Interviewer: The target is a DUF4298 domain-containing protein, with this sequence: MDQPNLITLEENYKKFQKTQDNLFQALMEYKNSYSDFKEITKFYGSDEWFNLHENKINNPDLKILGEDTIYDLIISHSDLLGEMLALSTQMYKTI

The starting nanobody, numbered sequentially along its chain, is: ELQLVESGGGLVQAGGSLTVSCAASGFTDNIFVMGWSRQAPGKERELVAGISGLGVTKYADTVKGRFTISRDNAKNTLYLQMNSLKPEDTAMYYCARGKGFRRGRLSYYDYWGQGTQVTVSG

Co-folded model of the target and the binder:
Amino acid sequence: MDQPNLITLEENYKKFQKTQDNLFQALMEYKNSYSDFKEITKFYGSDEWFNLHENKINNPDLKILGEDTIYDLIISHSDLLGEMLALSTQMYKTI
Amino acid sequence: ELQLVESGGGLVQAGGSLTVSCAASGFTDNIFVMGWSRQAPGKERELVAGISGLGVTKYADTVKGRFTISRDNAKNTLYLQMNSLKPEDTAMYYCARGKGFRRGRLSYYDYWGQGTQVTVSG
Repeated sequence: MDQPNLITLEENYKKFQKTQDNLFQALMEYKNSYSDFKEITKFYGSDEWFNLHENKINNPDLKILGEDTIYDLIISHSDLLGEMLALSTQMYKTI
Repeated sequence: ELQLVESGGGLVQAGGSLTVSCAASGFTDNIFVMGWSRQAPGKERELVAGISGLGVTKYADTVKGRFTISRDNAKNTLYLQMNSLKPEDTAMYYCARGKGFRRGRLSYYDYWGQGTQVTVSG
């Protein structure tokens, strides 16, 4: 392999290391916020949410009182889990 | 310019099979989801199936096990293979695109084609 190709490979190595670090940071942030997600989903299923939703006019800036806002969050969480499982499977098959 | 063009619709007897396709142009990357929705006369549009850039799929309960969504990134083409067709599947079928990973709700899709008609006779 000539020196220009080795320089490109070195640059790709550094970029991949940074990509790994960024992914791990995002995983840690997601894990640290997961209790918030659980609290939000518990609120959505509660009588309190239903009562506050009916009084939304008094709290127009609270998106969590919207009819589909928390439901959309739950669905997007499920969609993201699918992506993570698919990528993890590909990584496992490569090693 | 982003364009989605559906084709392959037609008349099929109940129990039969049909594949509809969607040619996509104007996309500059592969970080997007694609999907199919349908609208029967007098009904609201509903999501049928979605597929991510990694190939992760989601299906409406009414079509699960009968329909298969797939994509060919080299050809920028989306497919919906429909088996065991029922009269209730009669609808205009629309190809869709959304950004990111979100594919499980109709509201996640922001570009639509003009549709292709599928008619299932009993």

Designer: All structures and effects on binding here are computed, not measured.

Interviewer: The first trial puts glycine in place of Arg103, in the binder's CDR3 loop. What does the arginine do?

Designer: It forms salt bridges with the target's Asp79 and Glu83, and also packs against and hydrogen-bonds to Asp79. The mutation is computed to be unfavorable. No reliable binding pose emerges, probably because glycine offers those acids no positive charge.

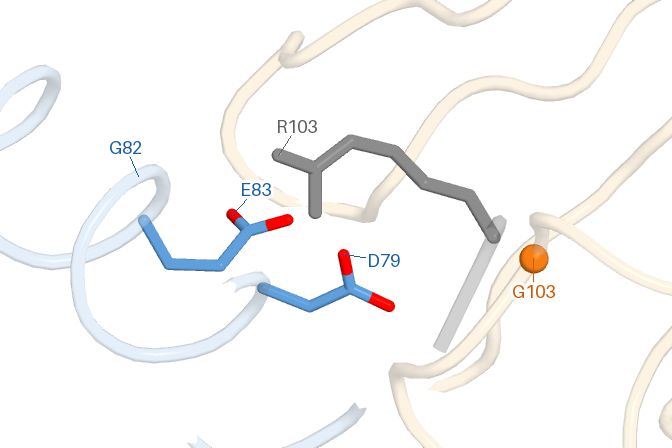
Glycine in place of Arg103, with the old side chain gray, the new residue orange, and the target's Asp79, Gly82 and Glu83 blue. Throughout, dashed lines are the polar contacts of just the one model drawn; the text goes by what most predictions agree on, which may be fewer bonds.

Interviewer: What about proline in place of Arg103?

Designer: The same contacts are at stake, and the modelled interaction gets weaker. The binder's placement is uncertain. Proline lacks both the charge and a backbone NH, either of which could matter here.

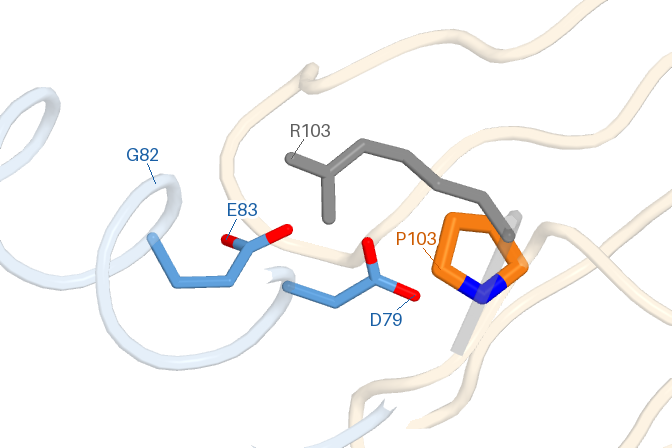
Proline in place of Arg103, beside the target's Asp79, Gly82 and Glu83.

Interviewer: And leucine in place of Arg102, next door?

Designer: That arginine rests against the target's Ser76. Leucine is disfavored by the calculation and yields no dependable pose. Positive charge may help near this acidic surface even without a salt bridge.

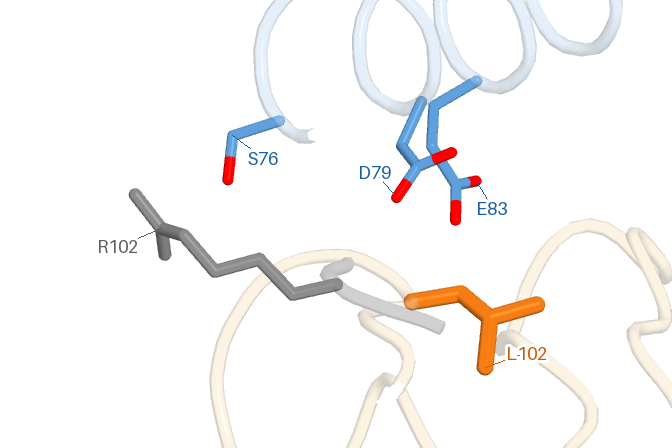
Leucine in place of Arg102, with the target's Ser76, Asp79 and Glu83.

Interviewer: In CDR2, how does proline in place of Leu54 fare?

Designer: The leucine only grazes the target's Glu83, Leu87 and Gln90. Proline is computed to be unfavorable, and its contacts can't be assigned. With so little direct contact to lose, an altered loop shape is a plausible cause.

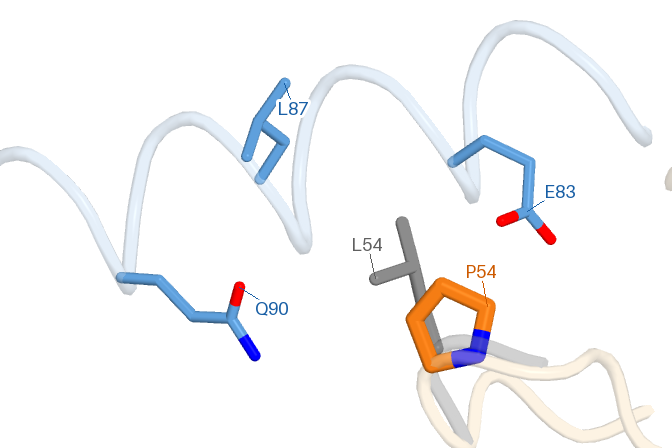
Proline in place of Leu54, overlaid on the earlier pose near the target's Glu83, Leu87 and Gln90.

Interviewer: What happens with isoleucine in place of Val56?

Designer: This CDR2 valine sits against the target's Gly82 and Glu83. The modelled interaction weakens, leaving no clear binding arrangement. A glycine lets neighbors come close to a helix, so perhaps even one more carbon spoils the fit.

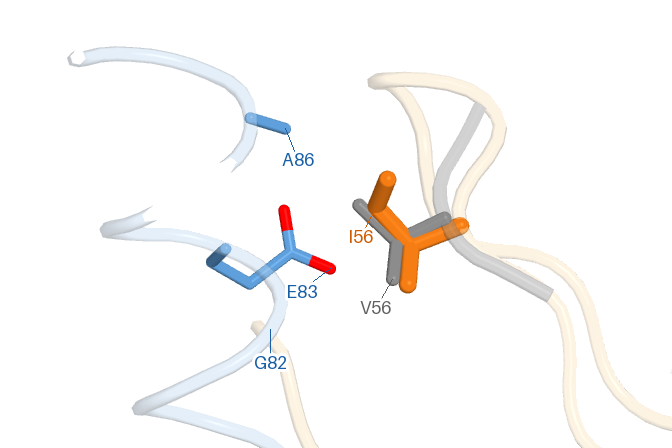
Isoleucine in place of Val56, by the target's Gly82, Glu83 and Ala86.

Interviewer: The next trial pairs methionine in place of Arg102 with isoleucine in place of Arg105.

Designer: Arg102 touches the target's Ser76, while Arg105 forms salt bridges with its Asp68 and Asp72 and lies against its Tyr71 and Ile75. The pair is disfavored by the calculation, with no trustworthy pose. Lost positive charge is a likely reason, though the two effects can't be separated.

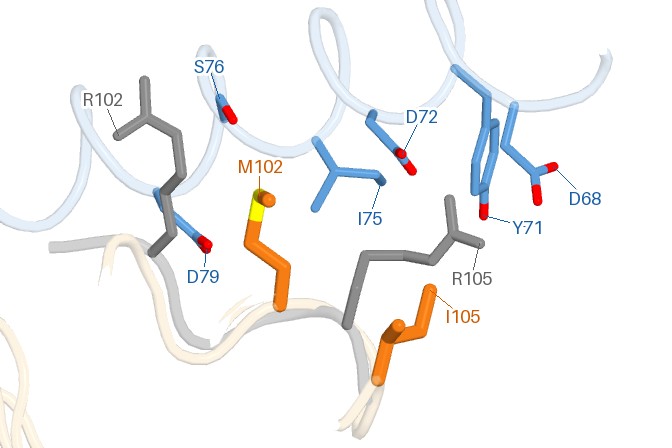
Methionine in place of Arg102 and isoleucine in place of Arg105, with the target's Asp68, Tyr71, Asp72, Ile75 and Ser76.

Interviewer: How about tyrosine in place of Val56?

Designer: This again alters the residue lying on the target's Gly82 and Glu83, and it is computed to be unfavorable. The pose is unresolved, but the ring may be too bulky for the space valine fills.

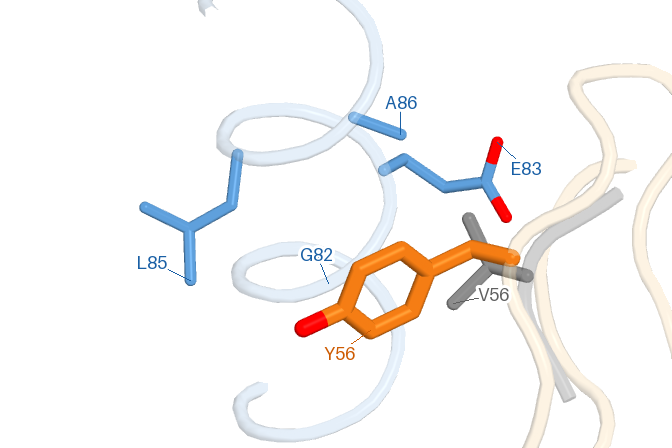
Tyrosine in place of Val56, near the target's Gly82, Glu83, Leu85 and Ala86.

Interviewer: And glutamine in place of Arg103, together with methionine in place of Arg105?

Designer: Between them, those arginines pair with the target's Asp68, Asp72, Asp79 and Glu83. The modelled interaction gets weaker, and no convincing pose remains. Both replacements are fairly long but neutral, which suggests that reach can't substitute for charge.

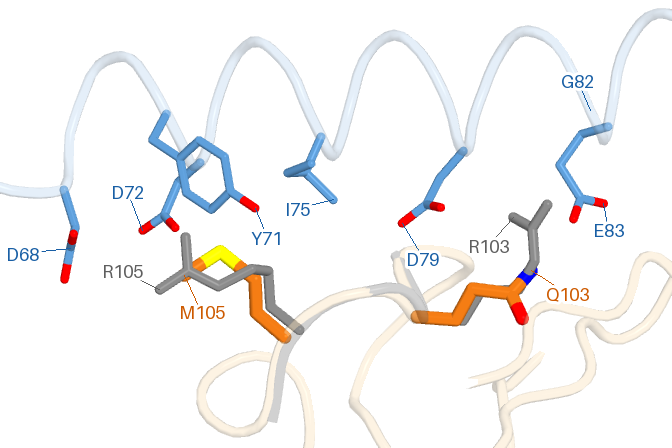
Glutamine in place of Arg103 and methionine in place of Arg105, overlaid on the earlier pose by the target's Asp68, Asp72, Asp79 and Glu83.

Interviewer: What of proline in place of Arg103 with serine in place of Arg105?

Designer: The same salt bridges are involved. This combination is disfavored by the calculation, so the starting design is still the current lead. The new contacts are uncertain, but neither residue can balance the target's acids, which probably contributes.

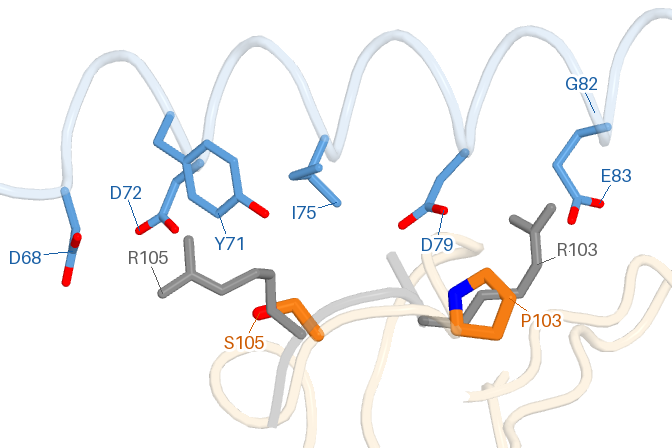
Proline in place of Arg103 and serine in place of Arg105, overlaid on the earlier pose by the target's Asp68, Asp72, Asp79 and Glu83.

Interviewer: Between those arginines, what does serine in place of Gly104 do?

Designer: The glycine hydrogen-bonds through its backbone to the target's Asp79. Serine is computed to be favorable and joins the current lead. It keeps that bond and adds one from its hydroxyl to the same aspartate, which likely explains the gain. Elsewhere, the binder's Leu54 settles against the target's Glu83, and the binder's Lys58 loses its salt bridge to Asp79.

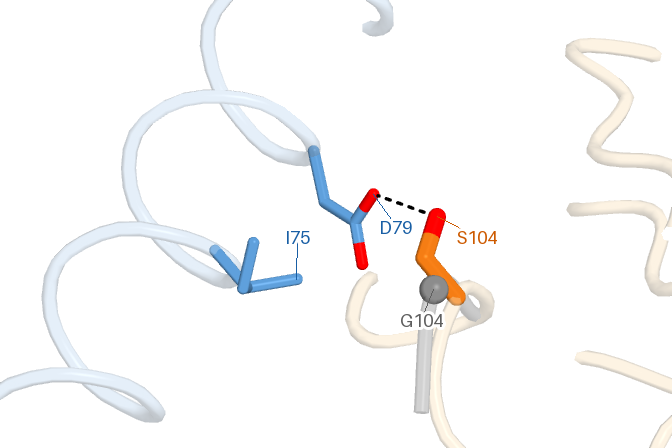
Serine in place of Gly104, with the target's Ile75 and Asp79.

Interviewer: Next come glutamine in place of Leu54 and phenylalanine in place of Tyr108.

Designer: Leu54 now lies on the target's Glu83, and Tyr108, in CDR3, hydrogen-bonds to the target's backbone at Asp72 and Ser76. The modelled interaction gets stronger, and both mutations carry forward. Gln54 hydrogen-bonds to the side chain and backbone of Glu83, Phe108 rests on the target's Asp72 and Ile75, and the binder's Arg102 gains a hydrogen bond to Ser76. An amide may suit the glutamate better than leucine does, but neither mutation can be credited alone.

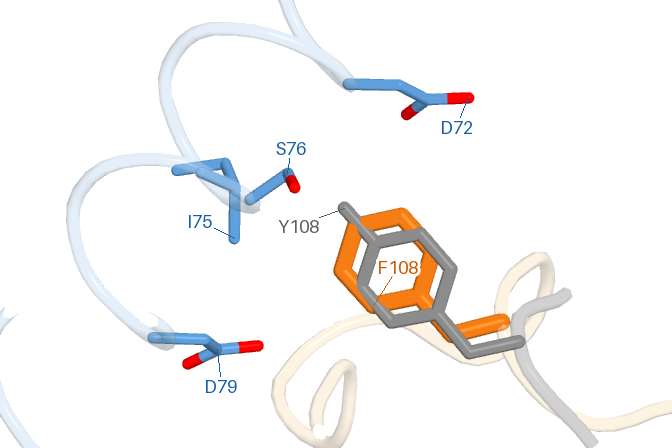
Phenylalanine in place of Tyr108, with the target's Asp72, Ile75, Ser76 and Asp79.

Interviewer: How does leucine in place of Phe101 compare with that lead?

Designer: This CDR3 ring spreads over the target's Ser76, Asp79, Leu80 and Glu83. Leucine is strongly disfavored by the calculation, and the binder has no settled position. The patch seems to need a broad, flat side chain, beyond mere hydrophobicity.

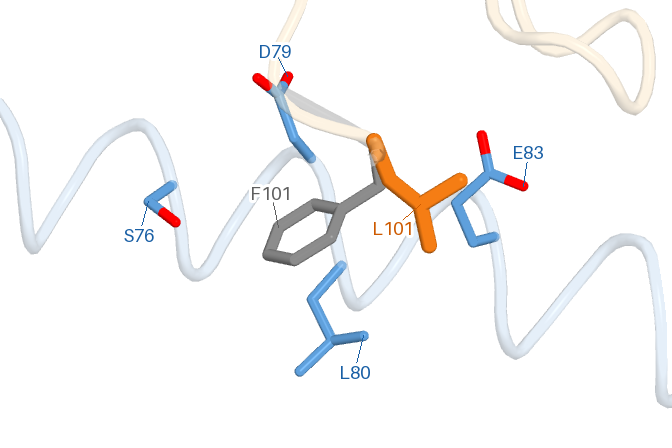
Leucine in place of Phe101, by the target's Ser76, Asp79, Leu80 and Glu83.

Interviewer: And glycine in place of Phe108?

Designer: That ring contacts the target's Asp72 and Ile75. The modelled interaction is about unchanged, and the current lead keeps phenylalanine. Glycine makes no consistent contact, the binder's Phe101 loses touch with the target's Glu83, and the binder's Arg102 loses its hydrogen bond to the target's Ser76. Those losses don't explain the even result, but the ring appears dispensable.

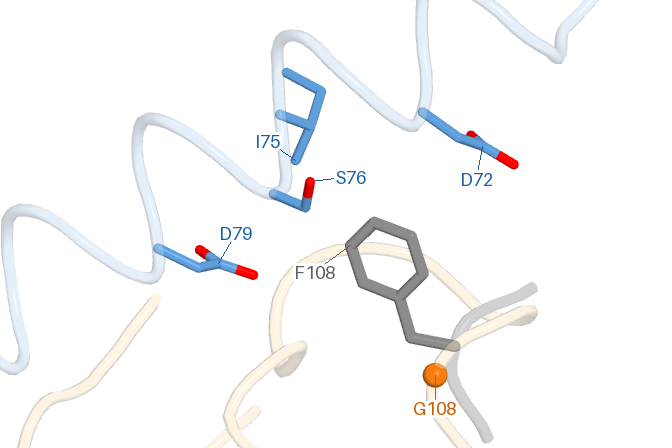
Glycine in place of Phe108, near the target's Asp72, Ile75, Ser76 and Asp79.

Interviewer: What about arginine in place of Ser107?

Designer: This CDR3 serine only brushes the target's Asp72. Arginine is favored by the calculation and enters the current lead. It lies against the target's Asp68 and forms salt bridges with both aspartates. Its length and charge probably let it use an acidic patch that serine hardly reaches.

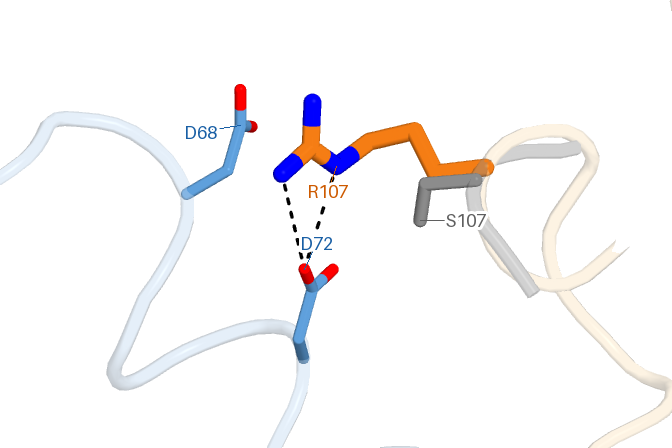
Arginine in place of Ser107, with the target's Asp68 and Asp72.

Interviewer: On this background, what does proline in place of Arg103 do?

Designer: The arginine still bridges the target's Asp79 and Glu83. The modelled interaction becomes far weaker, with no reliable pose. The contacts added elsewhere apparently can't stand in for this one residue.

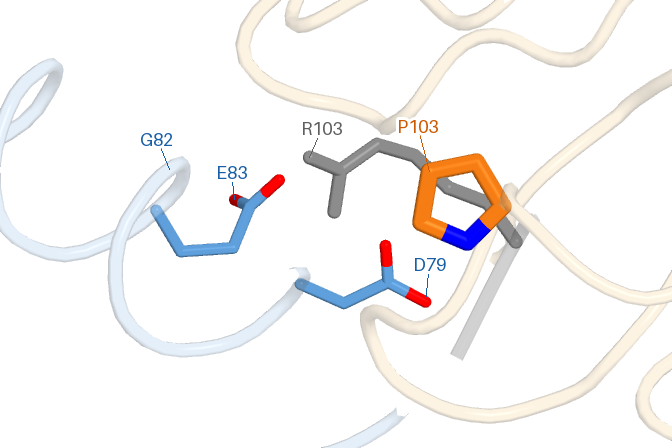
Proline in place of Arg103, alongside the target's Asp79, Gly82 and Glu83.

Interviewer: Another trial combines glutamine in place of Val56 with valine in place of Arg107.

Designer: Val56 meets the target's Gly82 and Glu83, and Arg107 pairs with its Asp68 and Asp72. The combination is computed to be highly unfavorable, and its contacts are unclear. Crowding at position 56, lost charge at 107, or both could be responsible.

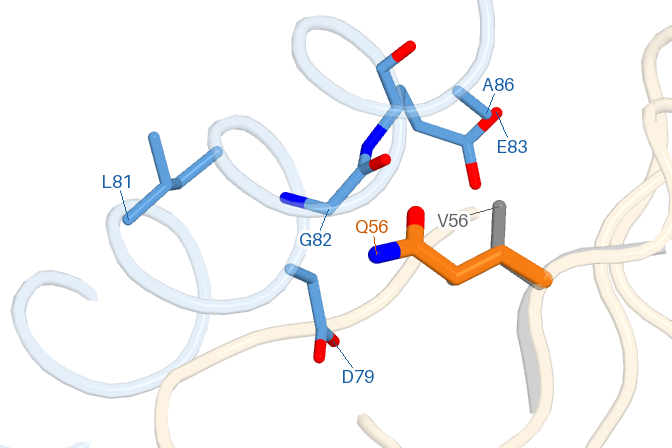
Glutamine in place of Val56, overlaid on the earlier pose near the target's Gly82, Glu83 and Ala86.

Interviewer: And isoleucine in place of Gln54, with tyrosine in place of Val56?

Designer: Gln54 hydrogen-bonds to the target's Glu83, while Val56 touches that residue and the adjacent Gly82. This pair is heavily disfavored by the calculation. Ile54 rests on Glu83 without hydrogen bonds, and Tyr56 lies on the target's Gly82 and Ala86. In CDR3, Arg102 loses its hydrogen bond to the target's Ser76, and Arg103 its salt bridge to the target's Asp79. The CDR2 mutations may together shift the wider interface.

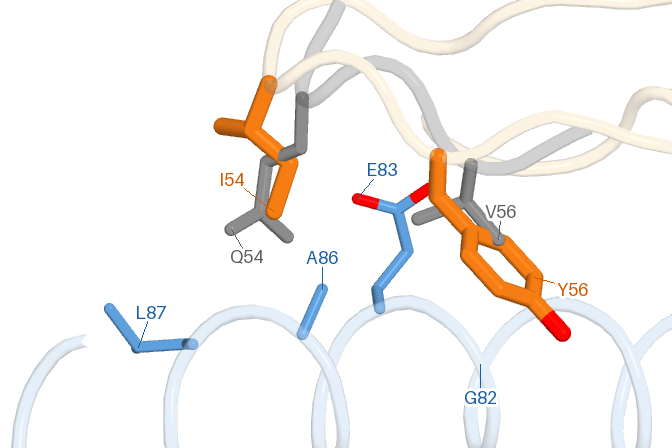
Isoleucine in place of Gln54 and tyrosine in place of Val56, with the target's Gly82, Glu83, Ala86 and Leu87.

Interviewer: What happens with phenylalanine in place of Ser104?

Designer: The serine bonds to the target's Asp79 through both backbone and hydroxyl. The modelled interaction gets much weaker. Phenylalanine keeps only the backbone bond, although the binder's Lys58 regains its salt bridge to Asp79 and hydrogen-bonds to the target's Ser78. A bulky nonpolar ring is probably a poor neighbor for that carboxylate.

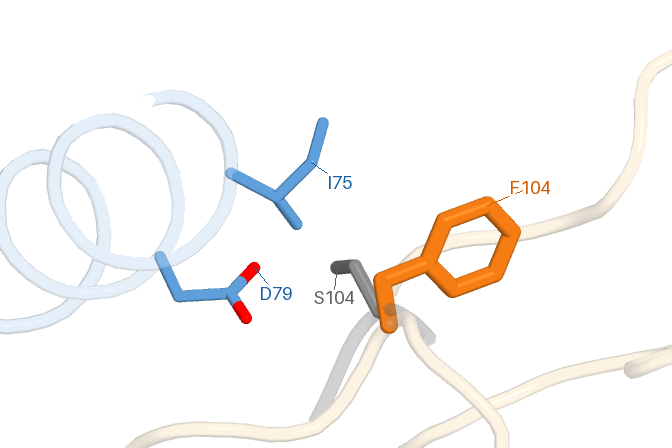
Phenylalanine in place of Ser104, by the target's Ile75 and Asp79.

Interviewer: Which design comes out best overall?

Designer: The one with glutamine in place of Leu54, serine in place of Gly104, arginine in place of Ser107 and phenylalanine in place of Tyr108. Its modelled interaction is far stronger than the starting design's, and its interface is predicted with confidence. Its sequence is: ELQLVESGGGLVQAGGSLTVSCAASGFTDNIFVMGWSRQAPGKERELVAGISGQGVTKYADTVKGRFTISRDNAKNTLYLQMNSLKPEDTAMYYCARGKGFRRSRLRFYDYWGQGTQVTVSG

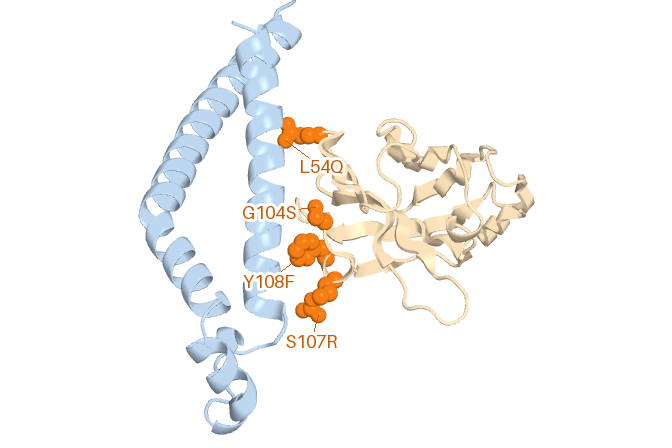
The whole final complex, with the target pale blue, the binder pale orange and the side chains that differ from the start as orange spheres.

Interviewer: So what does this target want from a binder?

Designer: The predictions favor a positively charged CDR3 along the target's acidic helical face. The binder's Arg103 pairs with the target's Asp79 and Glu83, and its Arg105 and Arg107 with the target's Asp68 and Asp72. They also favor arginine at binder position 102, a broad aromatic ring at 101, and a small hydrogen-bond donor at 104. In CDR2, they favor compact valine at 56, with Ser52 and Gln54 hydrogen-bonding to the target's Glu83, though the glutamine's benefit is never isolated.

The binder's ring at 108 and its Lys58 salt bridge appear to matter less. The predictions argue against neutralizing the CDR3 arginines, putting proline at 54 or 103, enlarging Val56, trading Phe101 for leucine, or placing a bulky nonpolar side chain at 104.